A binder for this site on SH3 domain-binding glutamic acid-rich-like protein has to cover a surface made largely of loops, where exposed backbone needs hydrogen-bond partners, small nonpolar patches need covering, and two arginines add positive charge. All structures and binding outcomes here come from computer models, not measurements.

The target sequence is: MVIRVYIASSSGSTAIKKKQQDVLGFLEANKIGFEEKDIAANEENRKWMRENVPEESRPATGNPLPPQIFNECQYRGDYDAFFEARENNAVYAFLGLTAPPGSKEAQALAQQQA

The starting minibinder, 75 residues long, is: QSREERRRRYVRRMREALERNAGRLSERDREDIESFIVYYELGDIPDPEEALRIIEEQFAGFPIARRMLREVFEQ

The binder docks mainly through helix 2. Its Glu31, Asp32 and Ser35 meet the target loop running from Pro59 to Pro66. Farther along, binder Tyr39, Leu42 and loop residue Asp44 gather around target Arg46, while Arg15 reaches from binder helix 1 to target Ser13. Every swap below is in the binder and is made on the best design so far, and only improvements are kept.

Y39H/D44E yields a binder predicted to grip the target less firmly than the starting design. Binder Tyr39 lies against target Arg46, Arg50 and Asn63 and hydrogen-bonds to the Pro64 backbone, while binder Asp44 forms salt bridges with both arginines. The candidate has no reliable docked model. Histidine may fall short of that backbone, or the longer glutamate may misplace the charge.

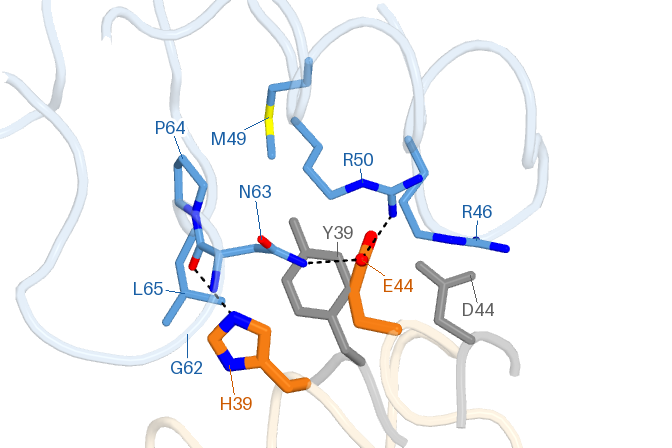
Y39H/D44E is shown near target Arg46, Arg50 and Pro64, with old side chains gray, new ones orange and target residues blue. Only one of the repeated predictions is pictured each time, with dashes for its possible hydrogen bonds; the discussion ignores those that don't recur across predictions.

After L42W/Q58R, the binder is predicted to hold on more tightly than the starting design. Binder Leu42 contacts target Ile39, Ala40 and Arg46. Tryptophan keeps these, adds target Ala8 and Pro66, and hydrogen-bonds to the Ser10 backbone. On binder helix 3, Arg58 only grazes the target, as the glutamine does.

The indole's broad face and NH donor seem the likelier source of the gain, though the swaps are not tested separately. Meanwhile, binder Val38 shifts from target Leu65 to Ile16, and binder Asp32 loses its bond to the target Thr61 backbone. This becomes the best design so far.

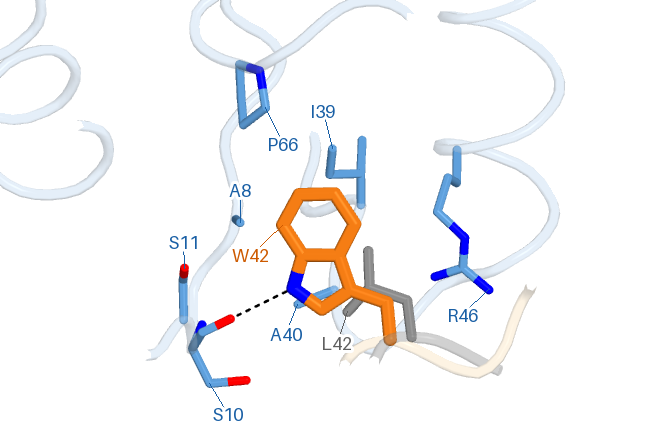
L42W is shown among target Ala8, Ser10, Ile39, Ala40, Arg46 and Pro66.

As a result of R15K/V38L/Y39M, predicted affinity is lost. Binder Arg15 rests on target Gly12 and Ser13, and binder Val38 on target Ile16. The new contacts are uncertain, but methionine has neither the ring nor the hydroxyl of binder Tyr39, which may contribute.

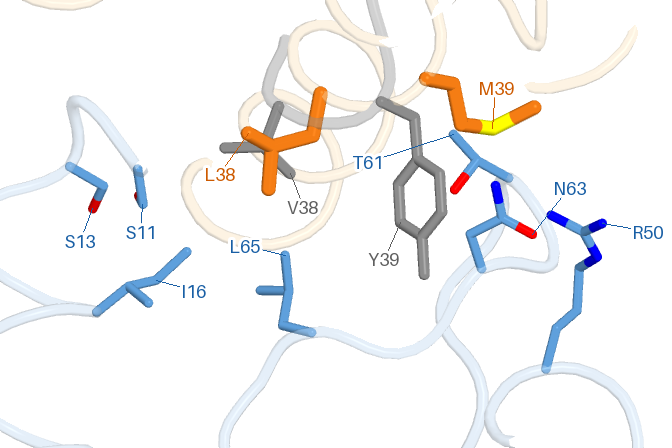
V38L/Y39M is shown near target Ile16, Arg50, Asn63 and Leu65.

D32Y/W42E/D44W gives a binder expected to grip far less firmly than the best design so far. It cannot be placed on the target with confidence. A charge replaces the indole in a largely nonpolar patch, and the carboxylate that pairs with target Arg46 and Arg50 disappears. Either could be costly, as could the added bulk at binder position 32.

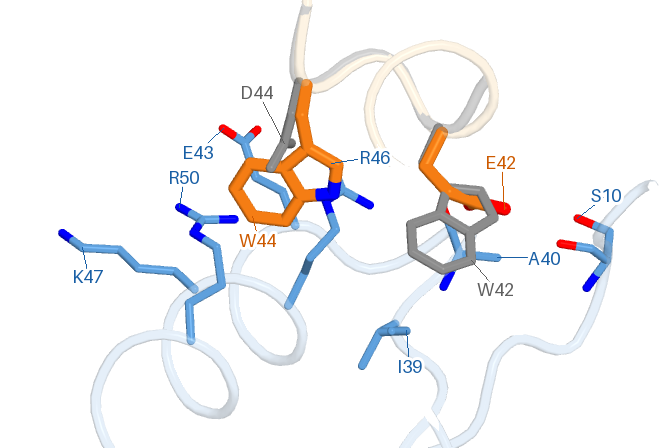
W42E/D44W is laid onto the earlier design's pose near target Ile39, Ala40, Arg46 and Arg50.

After R15K/D32E, the modelled hold is much looser. Both swaps conserve charge, but lysine lacks the flat guanidinium of arginine, and glutamate is longer than binder Asp32, which bonds to the target Ala60 backbone. Shape and reach may matter, although no dependable structure shows how.

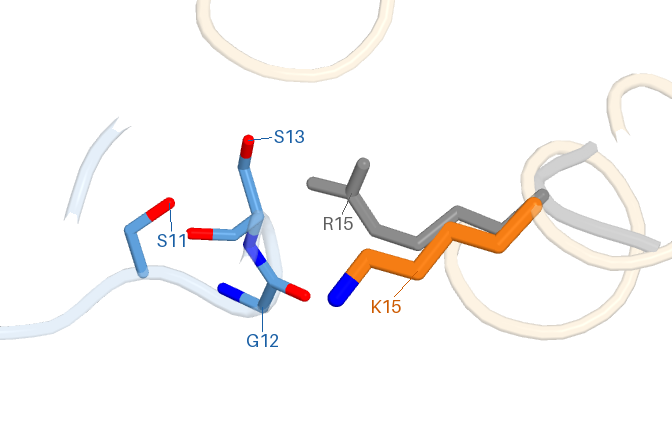
R15K is laid onto the earlier design's pose beside target Ser11, Gly12 and Ser13.

R28N/F59L lowers the computed affinity. Binder position 28 loses a faint touch on target Pro59. Binder Phe59 sits against target Thr61, whereas leucine just brushes target Ala60. Other binder residues settle against that loop, but Trp42 and Glu41 lose their bonds to the backbone of target Ser10 and Gly12, suggesting that a shift at one end of the interface disturbs the other.

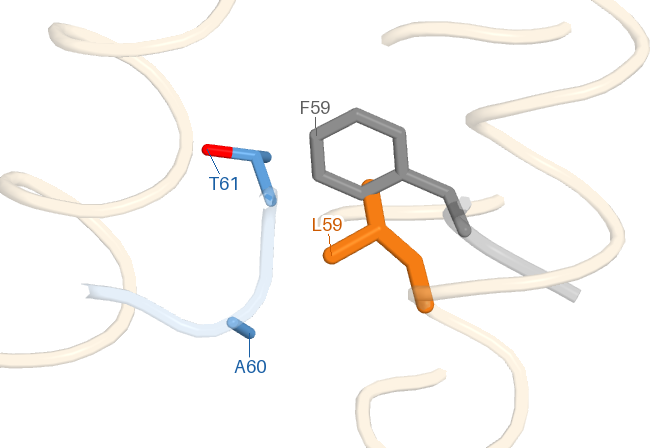
F59L is shown beside target Ala60 and Thr61.

E31M/W42V/R58S produces a binder with a weaker predicted grip. Binder positions 31 and 58 make only glancing contacts before and after. Valine at 42 retains target Ala40 and Arg46 but gives up Ala8, Ile39, Pro66 and the Ser10 hydrogen bond, so it is probably too small to span this patch.

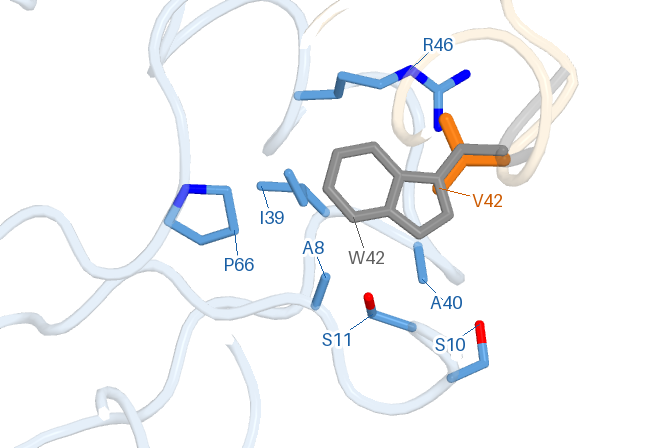
W42V is shown among target Ala8, Ser10, Ile39, Ala40, Arg46 and Pro66.

With D32N/E34Y, the binder is expected to hold on more loosely than the best design so far. Binder Asn32 bonds to target Thr61 in place of the Ala60 backbone. Binder Glu34 bonds to target Ser13, whereas tyrosine bonds to target Ser11 and the Gly12 and Ser13 backbone, and also touches Ile16 and Leu65.

Those richer contacts do not explain the drop. The cost may fall on the neighbors, since binder Arg15 and Glu41 lose interactions with target Gly12, and binder Val38 leaves target Ile16.

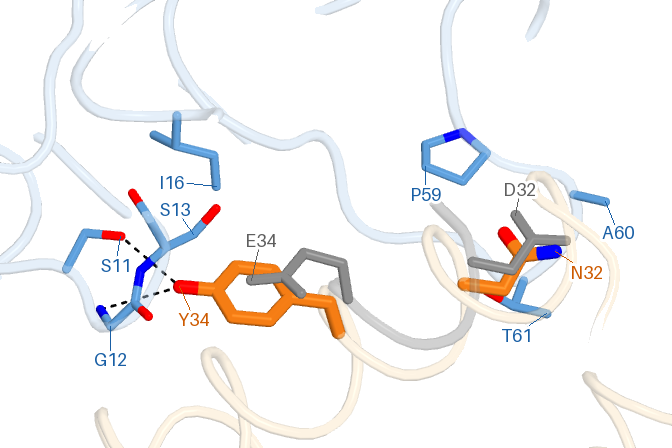
D32N/E34Y is shown near target Ser11, Gly12, Ser13, Ile16, Ala60 and Thr61.

As a result of R15S/E34G/S35L, much predicted affinity is lost, and the docking is unresolved. Binder Ser35 hydrogen-bonds to the target Asn63 backbone, which a leucine side chain cannot do. Glycine may also loosen helix 2, and serine at 15 may be too short to reach target Ser13.

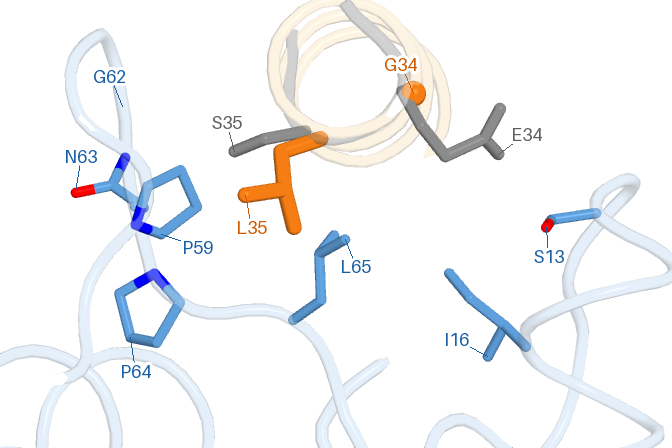
E34G/S35L is laid onto the earlier design's pose near target Ser13, Asn63 and Leu65.

Y39M/R58Y yields a binder predicted to grip less firmly. Binder Arg58 only skims target Thr61, Gly62 and Asn63, so the loss of the well-engaged binder Tyr39 is the more obvious suspect. Without a trustworthy model of the complex, that remains an inference.

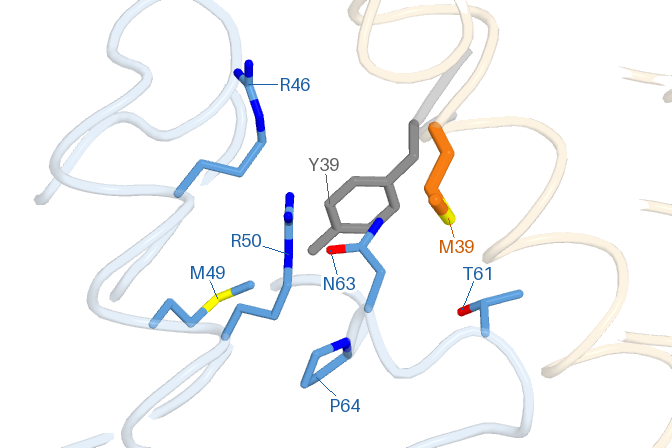
Y39M is shown near target Arg46, Arg50, Asn63 and Pro64.

After V38P/Y39H, the computed hold is far looser, with no clear bound arrangement. Histidine again removes the tyrosine hydroxyl. Proline replaces the valine that covers target Ile16 and, lacking a backbone NH, may distort helix 2 in the middle of the binding face.

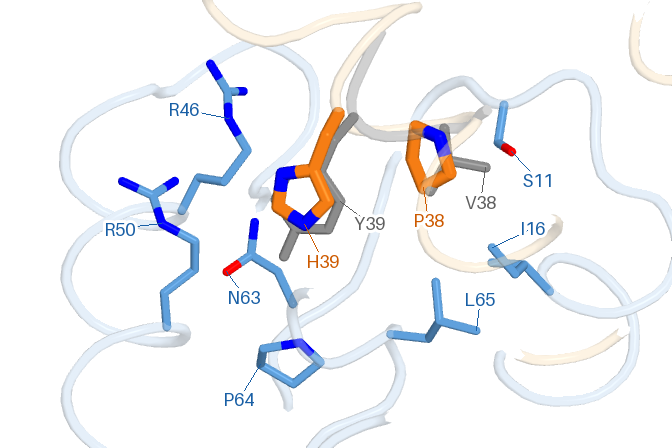
V38P/Y39H is laid onto the earlier design's pose near target Ile16, Arg46, Arg50 and Pro64.

Y39W/E57R costs predicted affinity. Binder Glu57 has no lasting target contact, though reversing its charge could act indirectly. The new geometry is uncertain, but aromatic character alone seems insufficient at binder position 39, where tryptophan is wider than tyrosine and places its donor differently.

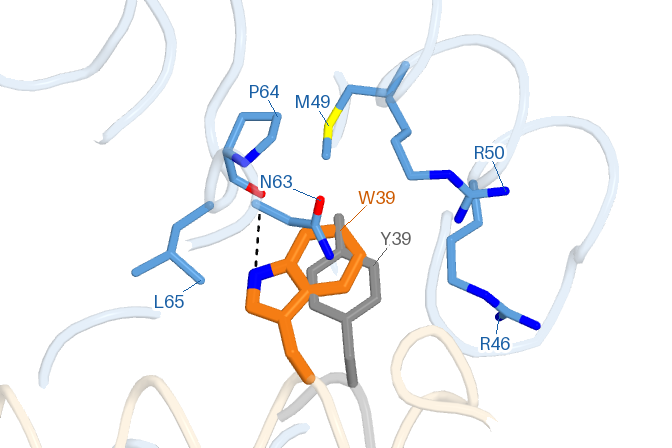
Y39W is shown near target Arg46, Met49, Arg50 and Pro64.

R15P/E41W/F59Q gives a far weaker modelled grip and no credible placement. It puts proline into helix 1, replaces the binder glutamate that bonds to the target Gly12 backbone, and removes the ring lying on target Thr61. Both the fold and the interface could suffer.

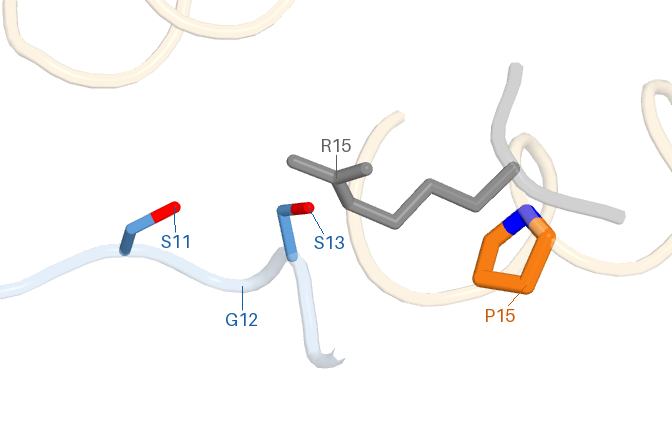
R15P is laid onto the earlier design's pose beside target Ser11, Gly12 and Ser13.

After R15H/D44Y/R58N, the binder is expected to hold on far more loosely. Its contacts cannot be assigned reliably, but neutral tyrosine cannot reproduce the salt bridges from binder Asp44 to target Arg46 and Arg50. Losing the two binder arginines may add to the cost.

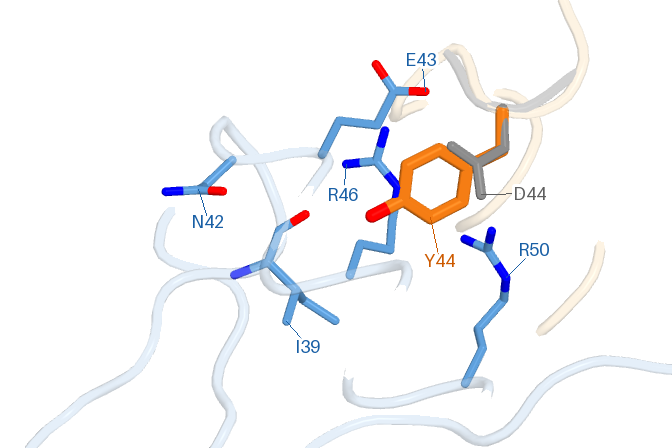
D44Y is laid onto the earlier design's pose near target Glu43, Arg46 and Arg50.

As a result of S35T/R58D, computed affinity falls sharply, and the bound position is in doubt. Threonine keeps the hydroxyl of binder Ser35, but its extra methyl may crowd target Asn63 and Leu65. Aspartate at 58 also brings a short, negative side chain near the same loop, so neither swap can be singled out.

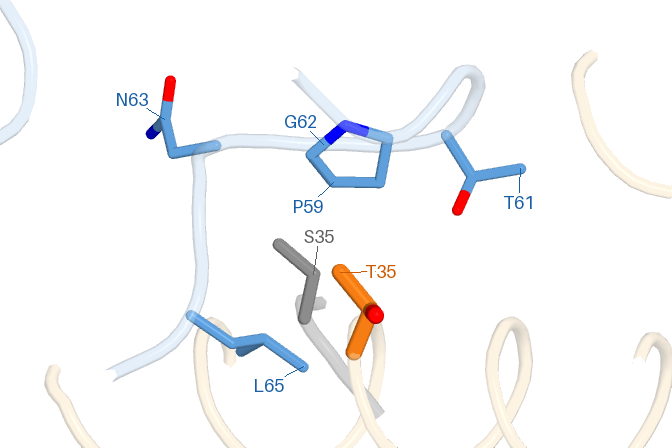
S35T is shown near target Gly62, Asn63 and Leu65.

E31D/D32P/P46K yields a binder predicted to grip far more firmly than the best design so far. Where binder Glu31 only grazes target Lys19 and Leu65, aspartate nestles against target Pro59 and Leu65. Binder Pro32 gives up the bond to target Ala60 but fits against target Pro59 and Thr61. Binder position 46 makes no steady contact either way.

Elsewhere, binder Glu34 gains contact with target Leu65, and binder Arg58 closes onto target Thr61 with a backbone hydrogen bond. A shorter side chain and a rigid, nonpolar ring plausibly let this end of the binder seat closer to the loop, though no single swap is isolated. All three are carried forward.

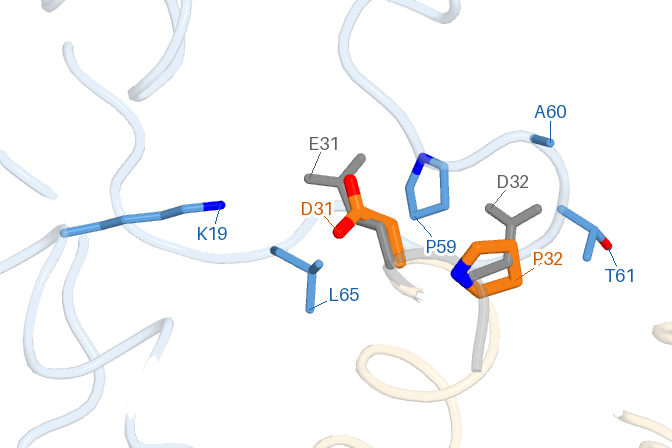
E31D/D32P is shown near target Lys19, Pro59, Ala60, Thr61 and Leu65.

After W42L/F62Q, the predicted hold is looser than that of the new best design so far. Leucine keeps target Ile39, Ala40 and Arg46 but loses Ala8, Pro66 and the hydrogen bonds to Ser10 and Arg46. Binder loop residue Phe62 covers target Ala60 and Thr61, while glutamine hardly reaches Thr61. Both rings appear to supply useful surface.

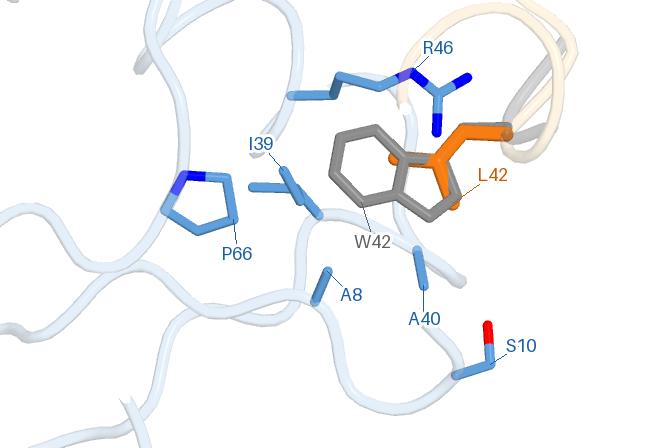
W42L is shown among target Ala8, Ser10, Ile39, Ala40, Arg46 and Pro66.

R30Q/V38A/R58V brings a large loss of predicted affinity. Binder position 30 has no stable contact before or after. Alanine at 38 leaves target Ile16, and valine at 58 loses the bond to target Thr61 and the contact with Gly62. Binder Asp31 and Glu34 also come off target Leu65, suggesting that the close fit against the loop is undone.

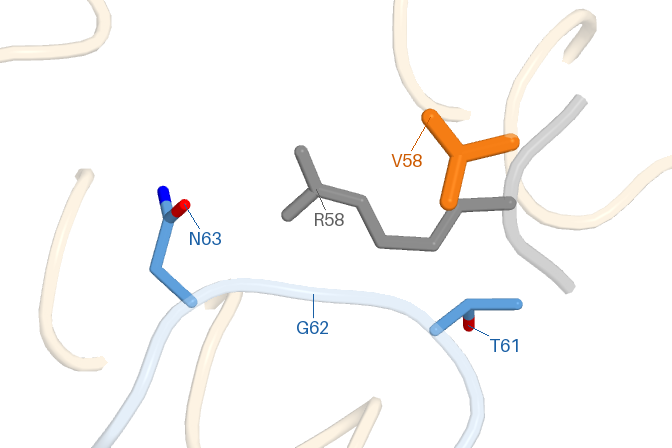
R58V is shown beside target Thr61, Gly62 and Asn63.

D31Q/E34K produces a binder expected to grip far less firmly, with no convincing docked model. Both original acids touch target Leu65, and binder Glu34 bonds to target Ser13. Longer side chains may spoil that fit, and the more positive charge may be unwelcome near target Lys19.

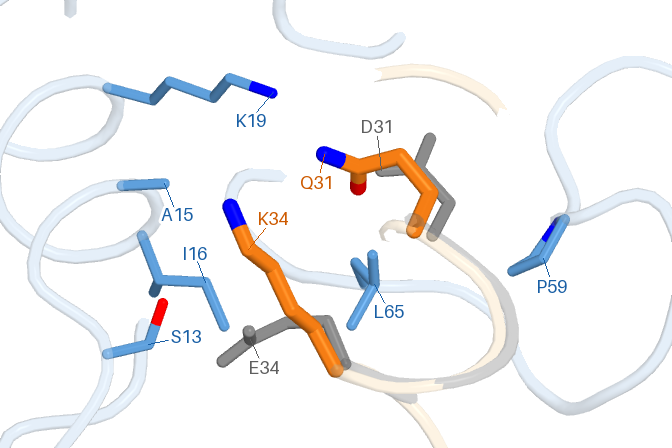
D31Q/E34K is laid onto the earlier design's pose near target Ser13, Lys19, Pro59 and Leu65.

The best design overall carries E31D/D32P/L42W/P46K/Q58R and is predicted to bind far better than the start, with a confidently modelled interface. Its sequence is: QSREERRRRYVRRMREALERNAGRLSERDRDPIESFIVYYEWGDIKDPEEALRIIEERFAGFPIARRMLREVFEQ

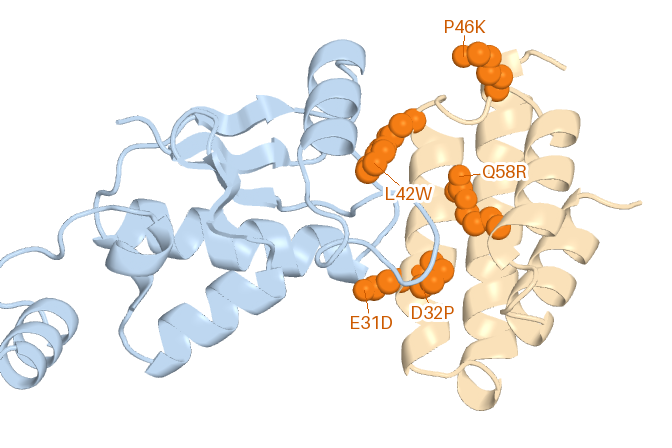
The final complex is shown with the target pale blue, the binder pale orange and the side chains that differ from the start as orange spheres.

The predictions favor a binder helix anchored at both ends of the site. At one end, binder Trp42 spans the patch around target Ala8, Ile39 and Pro66 and bonds to backbone, binder Tyr39 combines a ring with a well-placed hydroxyl, and binder Asp44 pairs with target Arg46 and Arg50. At the other, the binder's compact Asp31 and Pro32, supported by its Arg58 and Phe62, fit the loop around target Pro59 and Thr61.

Between these, the models favor a small hydrogen-bonding serine at binder position 35, valine at 38 against target Ile16, and binder Arg15, Glu34 and Glu41 along target Ser11 to Ser13. They argue against shrinking the binder's Trp42, replacing its Tyr39, removing the charge at 44 or enlarging 35. Proline appears to suit position 32, but candidates carrying it at 15 or 38 fare poorly. Because the swaps come in groups, each single-position preference is an inference, best supported where it recurs, as at 39 and 42.